The binder covered a largely nonpolar surface of a SAVED domain-containing protein from Actinomadura, made up of a central helix, the strands beside it and part of a second helix. All structures were computed, and every statement about binding rested on a prediction for the interface, not on a measurement.

Target sequence: MSRAALAVDLQGREETFTGPVRAACRAAGIGSLLHIRRAADGRLPENTATFTAAVDQICRAWLDARLPEPARTGHHALFLSGPTAIALALGARLANVQPDRWTIYNYDGASSTYEPFPRSRQL

Starting minibinder, 79 residues: DKELGKKNKIAKEFIKELKKLLKKEKVKRDNEIQRSIFFNFGKKIGKNFGKKEAAELIDKLFEIILEVLKEQEKEEKKQ

Predicted complex (target, then binder):
Amino acid sequence: MSRAALAVDLQGREETFTGPVRAACRAAGIGSLLHIRRAADGRLPENTATFTAAVDQICRAWLDARLPEPARTGHHALFLSGPTAIALALGARLANVQPDRWTIYNYDGASSTYEPFPRSRQL
Amino acid sequence: DKELGKKNKIAKEFIKELKKLLKKEKVKRDNEIQRSIFFNFGKKIGKNFGKKEAAELIDKLFEIILEVLKEQEKEEKKQ
Repeated sequence: MSRAALAVDLQGREETFTGPVRAACRAAGIGSLLHIRRAADGRLPENTATFTAAVDQICRAWLDARLPEPARTGHHALFLSGPTAIALALGARLANVQPDRWTIYNYDGASSTYEPFPRSRQL
Repeated sequence: DKELGKKNKIAKEFIKELKKLLKKEKVKRDNEIQRSIFFNFGKKIGKNFGKKEAAELIDKLFEIILEVLKEQEKEEKKQ
């Protein structure tokens, strides 16, 4: 069954972000990808209201996504280029609605690939 | 009520754990490992609280993180 991933680029990384994300999705058999990109240049303003609004928009986009039926019931992958604080809030929001269904991926500079965190056990 | 008191204790424990994480090493705005650790920390919050309570706790944690970042910038500029 095909899985779904959420890829969020809050830092304008464009192909530097999306290229490795798509490669990781192909490698992991993830067939559905929701890609969210911040339109504005520069760093996301660092205040509680802005962070809350960003998280709300990301979560709304994910929950409103029209994913194929098999992808909606599977284990999901998160790819995030953005603040550590946003990751904290996304963790809480996604696990509240979909507990035990999320793995965040880390970009490994040495291999130039995204890998699940913590590293997946074989089999 | 016992349930309310227990939830307050759990929330205080999460705040203490975040503060320990923030003291262990400098908070970075964008670091792959740190981001993943914080995401997994957030998942624990989402599993332990209802939507409204989790959001209120997250707001408090945002303020703590942002204050730590401000203090780190002040210290770095002194260097």

Binder helices 2 and 3 flanked the target helix running from T84 to N96. Helix 2 also reached the target's strands, helix 3 met target T48, F51 and T52, and the loop before helix 2 added polar contacts. A script chose the mutations, and each variant was built on and compared with the baseline, the best design up to that point. Mutations always refer to the binder.

The first variant was D30P/L66R. Binder D30, in the loop, had hydrogen-bonded to target Q11, and L66 in helix 3 had rested against target E46, N47 and F51. Predicted affinity decreased. Neither new residue kept a steady contact, and binder K28 lost its backbone hydrogen bond to target T84. Proline may have disturbed the loop, and arginine may have been too polar beside target F51.

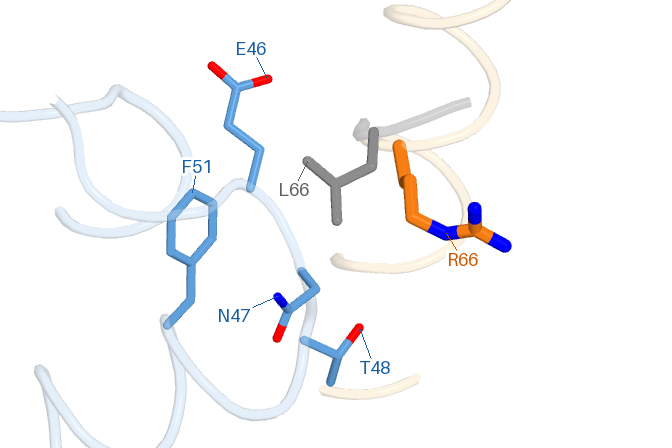
L66R beside target E46, N47, T48 and F51, with the old side chain in gray, the new one in orange and target residues in blue. In every panel, a dashed line is a polar contact in that particular model; some don't hold up in repeat predictions, and the text doesn't count them.

G42A/K47Q altered helix 2, where G42 had shared a backbone hydrogen bond with target A92 and K47 had formed a salt bridge with target D100. The result was a large decrease in predicted affinity. The alanine contacted target L88, G91 and A92 without the backbone bond, while glutamine still hydrogen-bonded to target D100. Even a methyl group probably crowded the closely apposed helices, although the lost charge pair could also have contributed.

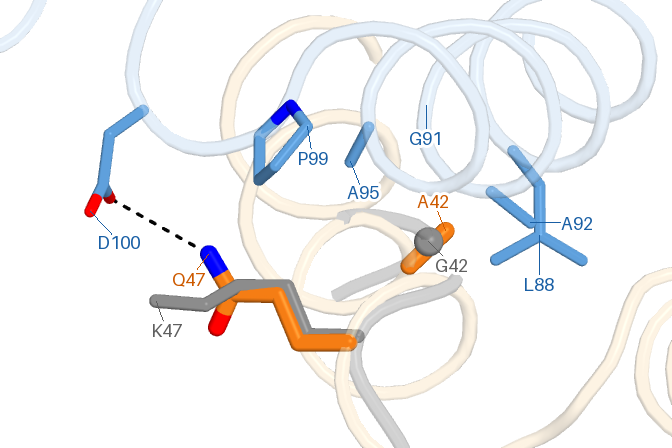
G42A and K47Q with target L88, G91, A92 and D100.

In K28Q/S36K, the loop lysine had bonded through its backbone to target T84, and the helix 2 serine had hydrogen-bonded to target N106 and touched F117. Predicted affinity was essentially unchanged. Binder Q28 kept the backbone bond, which needs no particular side chain. Binder K36 lay against target I104, perhaps offsetting the loss of the serine's contacts. Neither mutation was retained.

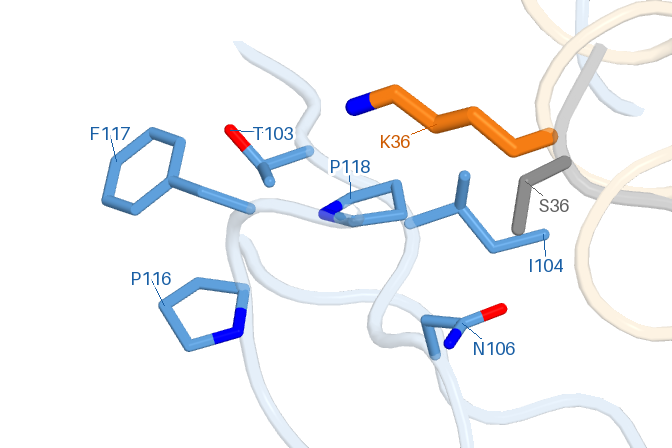
S36K near target I104, N106 and F117.

G46P/F49H replaced residues in helix 2 and the following loop whose backbones had both hydrogen-bonded to target N96. This variant had lower predicted affinity than the baseline. Neither replacement engaged the target steadily, and the salt bridge from binder K47 to target D100 disappeared. Proline restricts the backbone and lacks an amide hydrogen, so it plausibly distorted the end of the helix, though its effect was not separated from the histidine's.

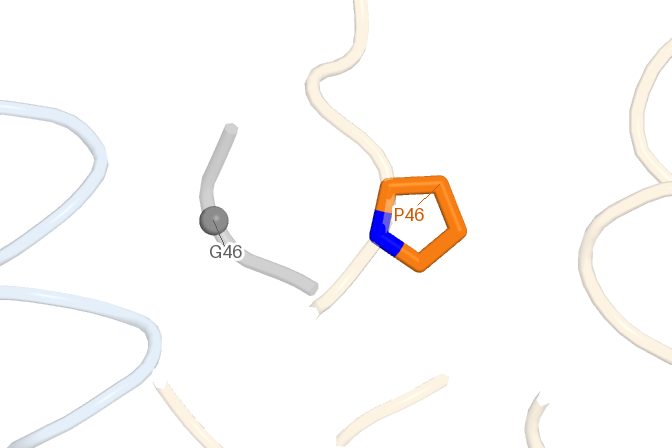
G46P, with the old binder laid onto the new pose and no target residue close enough to draw.

K16A/R29P paired a helix 1 position lacking steady target contact with a loop arginine that had formed a salt bridge with target E46, lain against target R43 and bonded to the backbone of target T84. Predicted affinity held steady, and the baseline was kept. Binder P29 preserved only the backbone bond. Losing the attraction to target E46 may have been balanced by relief of the repulsion from target R43.

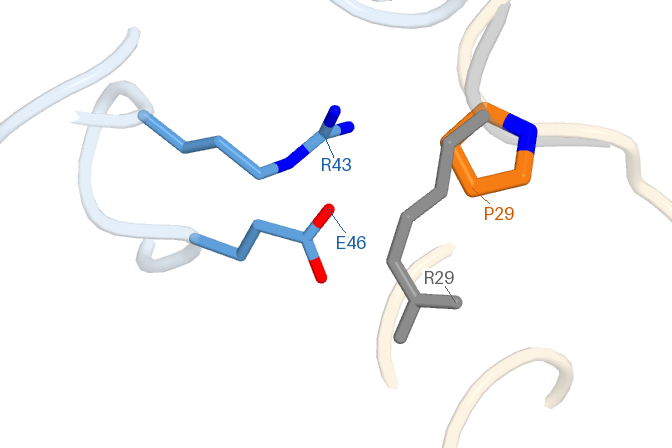
R29P beside target R43 and E46.

N40W/K43L fell in helix 2. Binder N40 had only grazed target F117 and P118, whereas K43 had lain along target G91 and A95 and hydrogen-bonded to the backbone of target W102. A decrease in predicted affinity followed. Tryptophan found no steady partner, and leucine kept the nonpolar contacts but could not donate the hydrogen bond. That loss was a possible cause, as was the loss of the bond between binder D59 and target T52.

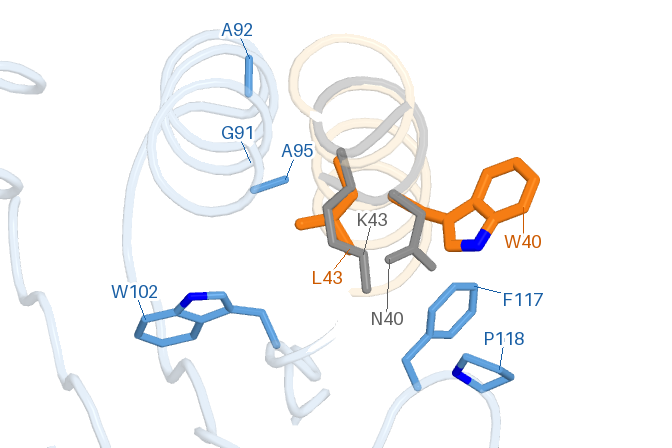
K43L and N40W with target G91, A95, W102 and F117.

K47F/I58F put phenylalanine in place of the lysine paired with target D100 and of a helix 3 isoleucine seated on target L88, A89 and A92. Predicted affinity decreased sharply. Binder F47 made no steady contact, F58 touched only target L88 and A89, and binder D59 again lost its bond to target T52. The bulky ring may have shifted helix 3, compounding the loss of the salt bridge.

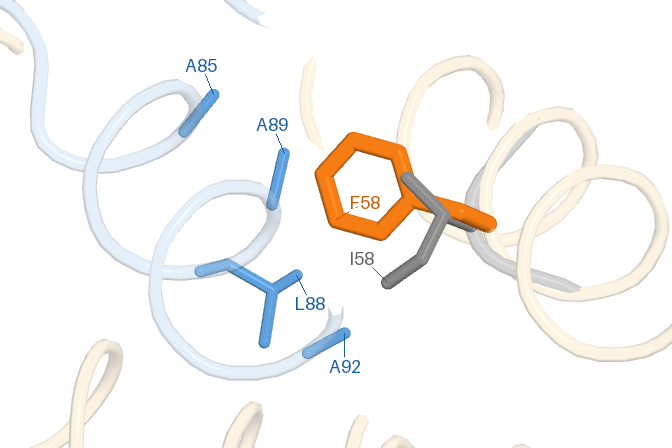
I58F against target A85, L88, A89 and A92.

The next variant was R35W/S36L. In helix 2, R35 had hydrogen-bonded to the backbone of target L80 and G82 and touched L80 and A87, while binder S36 had bonded to target N106. Together the mutations decreased predicted affinity. Tryptophan spread over target L80, S81, G82, T84 and A87 but bonded only to G82, and leucine met target I104 and F117. Binder E32 also lost its bond to target Y107. The added nonpolar contact apparently did not repay the lost hydrogen bonds.

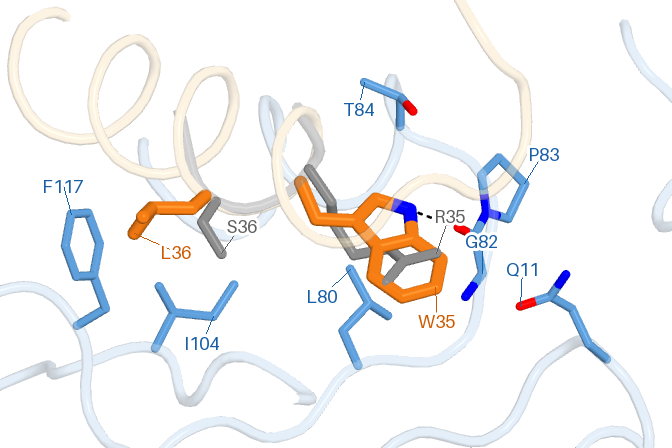
R35W and S36L with target L80, G82, T84, I104 and F117.

N31W/N40W enlarged a loop asparagine that had brushed target T84 and the helix 2 asparagine at the fringe of target F117 and P118. Predicted affinity fell far below the baseline. Both tryptophans remained marginal to the interface, and binder K28 lost its bond to target T84. The contacts did not explain so large a decrease.

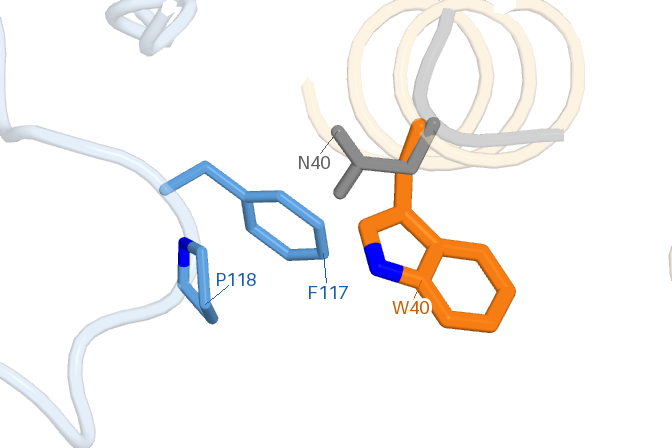
N40W near target F117 and P118.

In E32P/L69E, the helix 2 glutamate had touched target N106 and Y107 and bonded to the latter's backbone, and the helix 3 leucine had scarcely reached target E46. There was no appreciable change in predicted affinity, and the pair was not carried forward. Proline still touched target Y107, E69 sat near the like charge of target E46, and the binder loop lost its bonds to target T84. A new bond from the backbone of binder I33 to target N106 may have partly compensated.

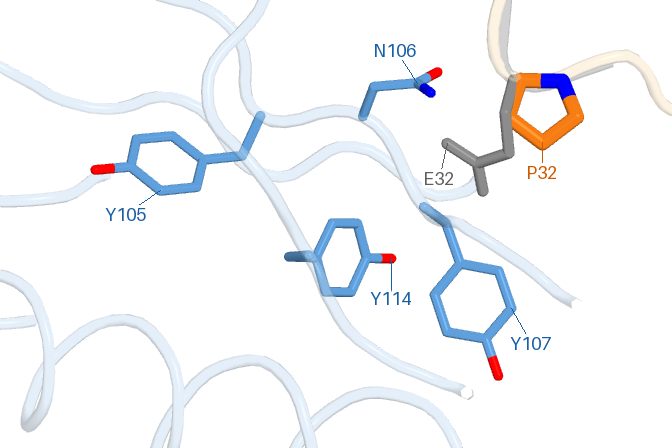
E32P beside target Y105, N106, Y107 and Y114.

F39L/K47G shortened two helix 2 side chains. Binder F39 had occupied a pocket lined by target L78, A87, L90, G91, W102 and I104, and binder K47 had paired with target D100. Predicted affinity went down. Leucine contacted target L78, L80, A87 and I104 but no longer reached L90, G91 or W102, and glycine only skimmed target A95. An underfilled pocket and the missing salt bridge were both plausible causes.

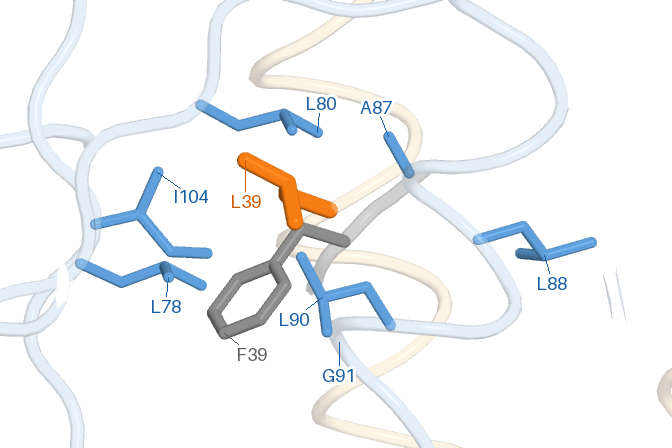
F39L among target L78, L80, A87, L90, G91 and I104.

F41S/K43L removed a helix 2 phenylalanine that had covered target L88, along with the lysine bonded to the backbone of target W102. The variant showed decreased predicted affinity. Serine hardly reached target L88, and leucine touched target G91, A95 and W102 without a hydrogen bond. As in the earlier K43L variant, binder D59 lost its bond to target T52. The shared mutation may have been responsible, but uncovering target L88 could also have mattered.

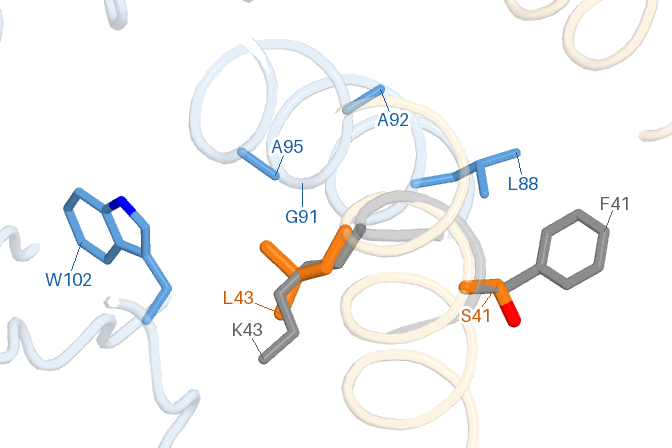
K43L and F41S with target L88, G91, A95 and W102.

R35K/D59N exchanged the arginine bonded to the backbone of target L80 and G82 and the helix 3 aspartate bonded to target T52. Predicted affinity stayed about level, leaving the baseline in place. Lysine kept the bond to target L80 and lay against P83, T84 and A87. Asparagine kept the bond to target T52 and also touched T48. Each seemed similar enough to do most of its predecessor's work.

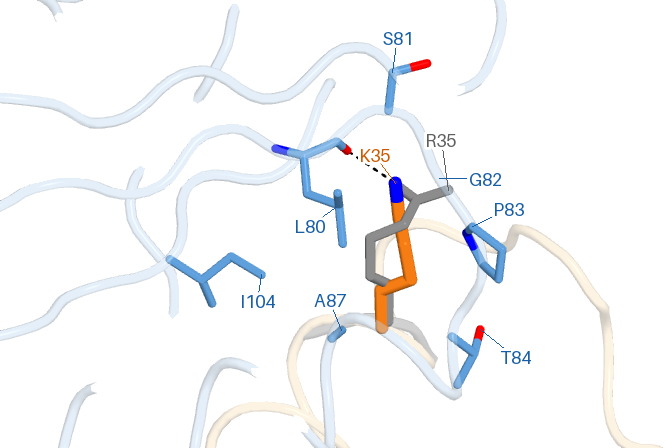
R35K beside target L80, G82, P83, T84 and A87.

F39Q/K43E changed the phenylalanine in the target's pocket and the lysine that had bonded to target W102. The decrease in predicted affinity was large. Glutamine reached only target L78, A87 and I104, and glutamate touched target G91, A95 and I104 without the backbone bond. Burying an amide among nonpolar groups was probably costly, and a carboxylate cannot donate to a backbone carbonyl. New contacts from binder N40 and K44 to target Q122 and L123 evidently did not make up the difference.

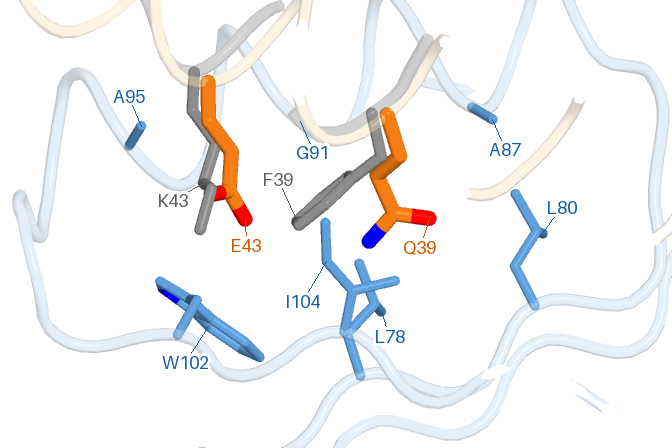
F39Q and K43E with target L78, A87, G91, A95, W102 and I104.

In E32P/R35Y, both original side chains had hydrogen-bonded to the target backbone, the glutamate at Y107 and the arginine at L80 and G82. Predicted affinity decreased. Proline had no steady contact, tyrosine touched target L80 and A87 but bonded only to G82, and the binder loop lost bonds to target Q11 and T84. Because E32P had been tolerated in another pairing, tyrosine was the likelier cause, in line with the R35W variant.

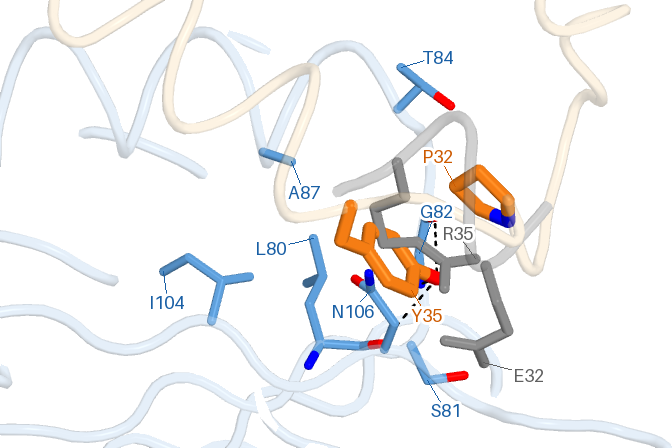
R35Y and E32P with target L80, G82, A87 and N106.

G42I/K51H replaced the glycine bonded to the backbone of target A92 and a helix 3 lysine that had sat near the like charge of target R93. Predicted affinity dropped steeply. The binder could not be placed on the target with confidence, so no new contacts could be assigned. Together with the G42A variant, this suggested that there was no room for a side chain at binder position 42.

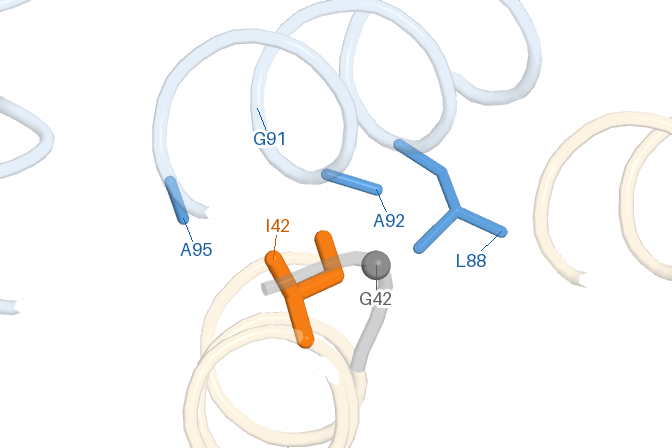
G42I with target L88, G91, A92 and A95.

I58T/L66F lay in helix 3, where I58 had contacted target L88, A89 and A92, and binder L66 had contacted target E46, N47 and F51. Predicted affinity increased, and this variant became the baseline. Threonine touched target L88 and A89, while phenylalanine kept the leucine's partners. The ring may have fitted more closely against target F51, or the smaller threonine may have eased the approach of helix 3. The contacts did not distinguish these possibilities.

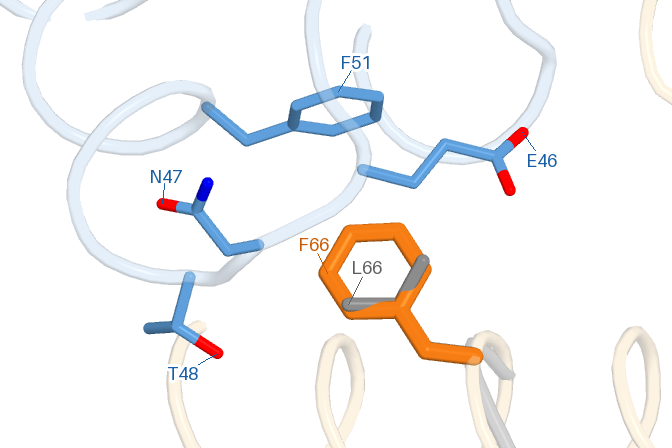
L66F beside target E46, N47, T48 and F51.

On that baseline, F38L/F62I replaced a helix 2 ring that had rested on target T84 and L88 and a helix 3 ring lying among target T48, F51, A85 and A89. The pair increased predicted affinity and was carried forward. Leucine kept the same partners, and isoleucine retained only target T48 and F51. Binder F39 now also reached target L94, and binder R29 gained a backbone bond to target T84. The smaller side chains may have let the binder settle more snugly around the central helix.

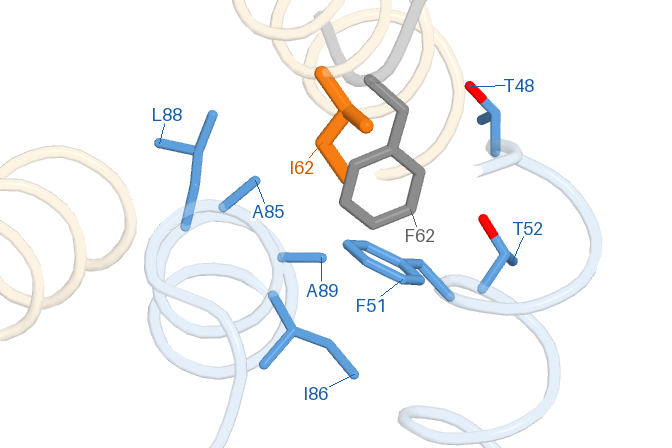
F62I among target T48, F51, A85 and A89.

I33E/R35K changed a helix 2 isoleucine that had just reached target N106 and the arginine bonded to target L80 and G82. Predicted affinity remained comparable, so the baseline stood. Glutamate stayed peripheral, while lysine kept both backbone bonds and touched target P83, T84 and A87. A flexible, positively charged donor again appeared sufficient at binder position 35.

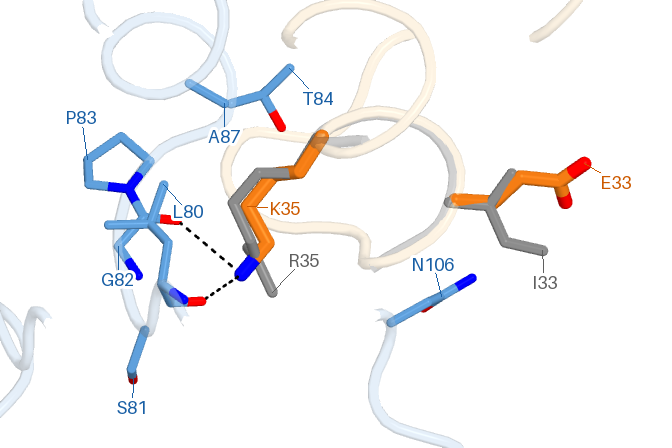
R35K and I33E with target L80, G82, P83, T84 and N106.

The best design overall carried F38L/I58T/F62I/L66F. Its predicted affinity exceeded that of the starting design, and its interface was modelled with confidence.

Final sequence: DKELGKKNKIAKEFIKELKKLLKKEKVKRDNEIQRSILFNFGKKIGKNFGKKEAAELTDKLIEIIFEVLKEQEKEEKKQ

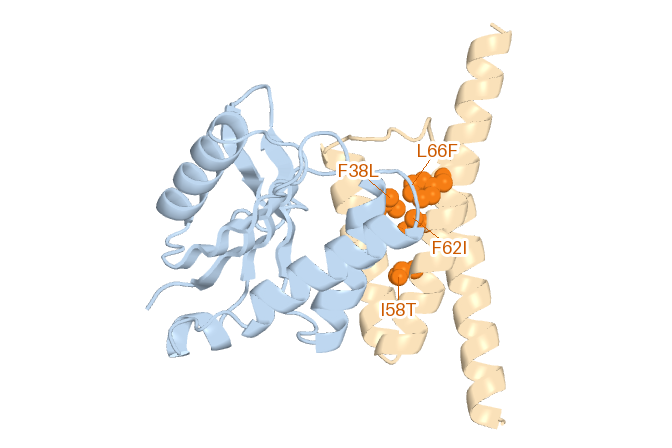
The whole final complex, with the target in pale blue, the binder in pale orange and the side chains that differ from the start as orange spheres.

Because mutations came in pairs, preferences at single positions remained inferences. In binder helix 2, the predictions favored glycine at 42 for a close approach to target A92, and phenylalanine at 39 to fill the pocket around target L78, W102 and I104. Around that core they favored positively charged side chains: arginine or lysine at 35 for the target backbone at L80 and G82, lysine at 43 for the backbone of target W102, and probably lysine at 47 for target D100. They also supported keeping binder F41 over target L88 and preserving the backbone bonds from binder G46 and F49 to target N96.

The increases in predicted affinity came from resizing side chains already at the interface, with leucine at binder position 38, threonine at 58, isoleucine at 62 and phenylalanine at 66. Binder positions 28, 29 and 33 tolerated the substitutions tried. The predictions disfavored variants with a side chain at 42, a smaller or polar residue at 39, an aromatic ring at 35 or 58, leucine or glutamate at 43, proline at 46, arginine at 66, or tryptophan at the peripheral positions 31 and 40.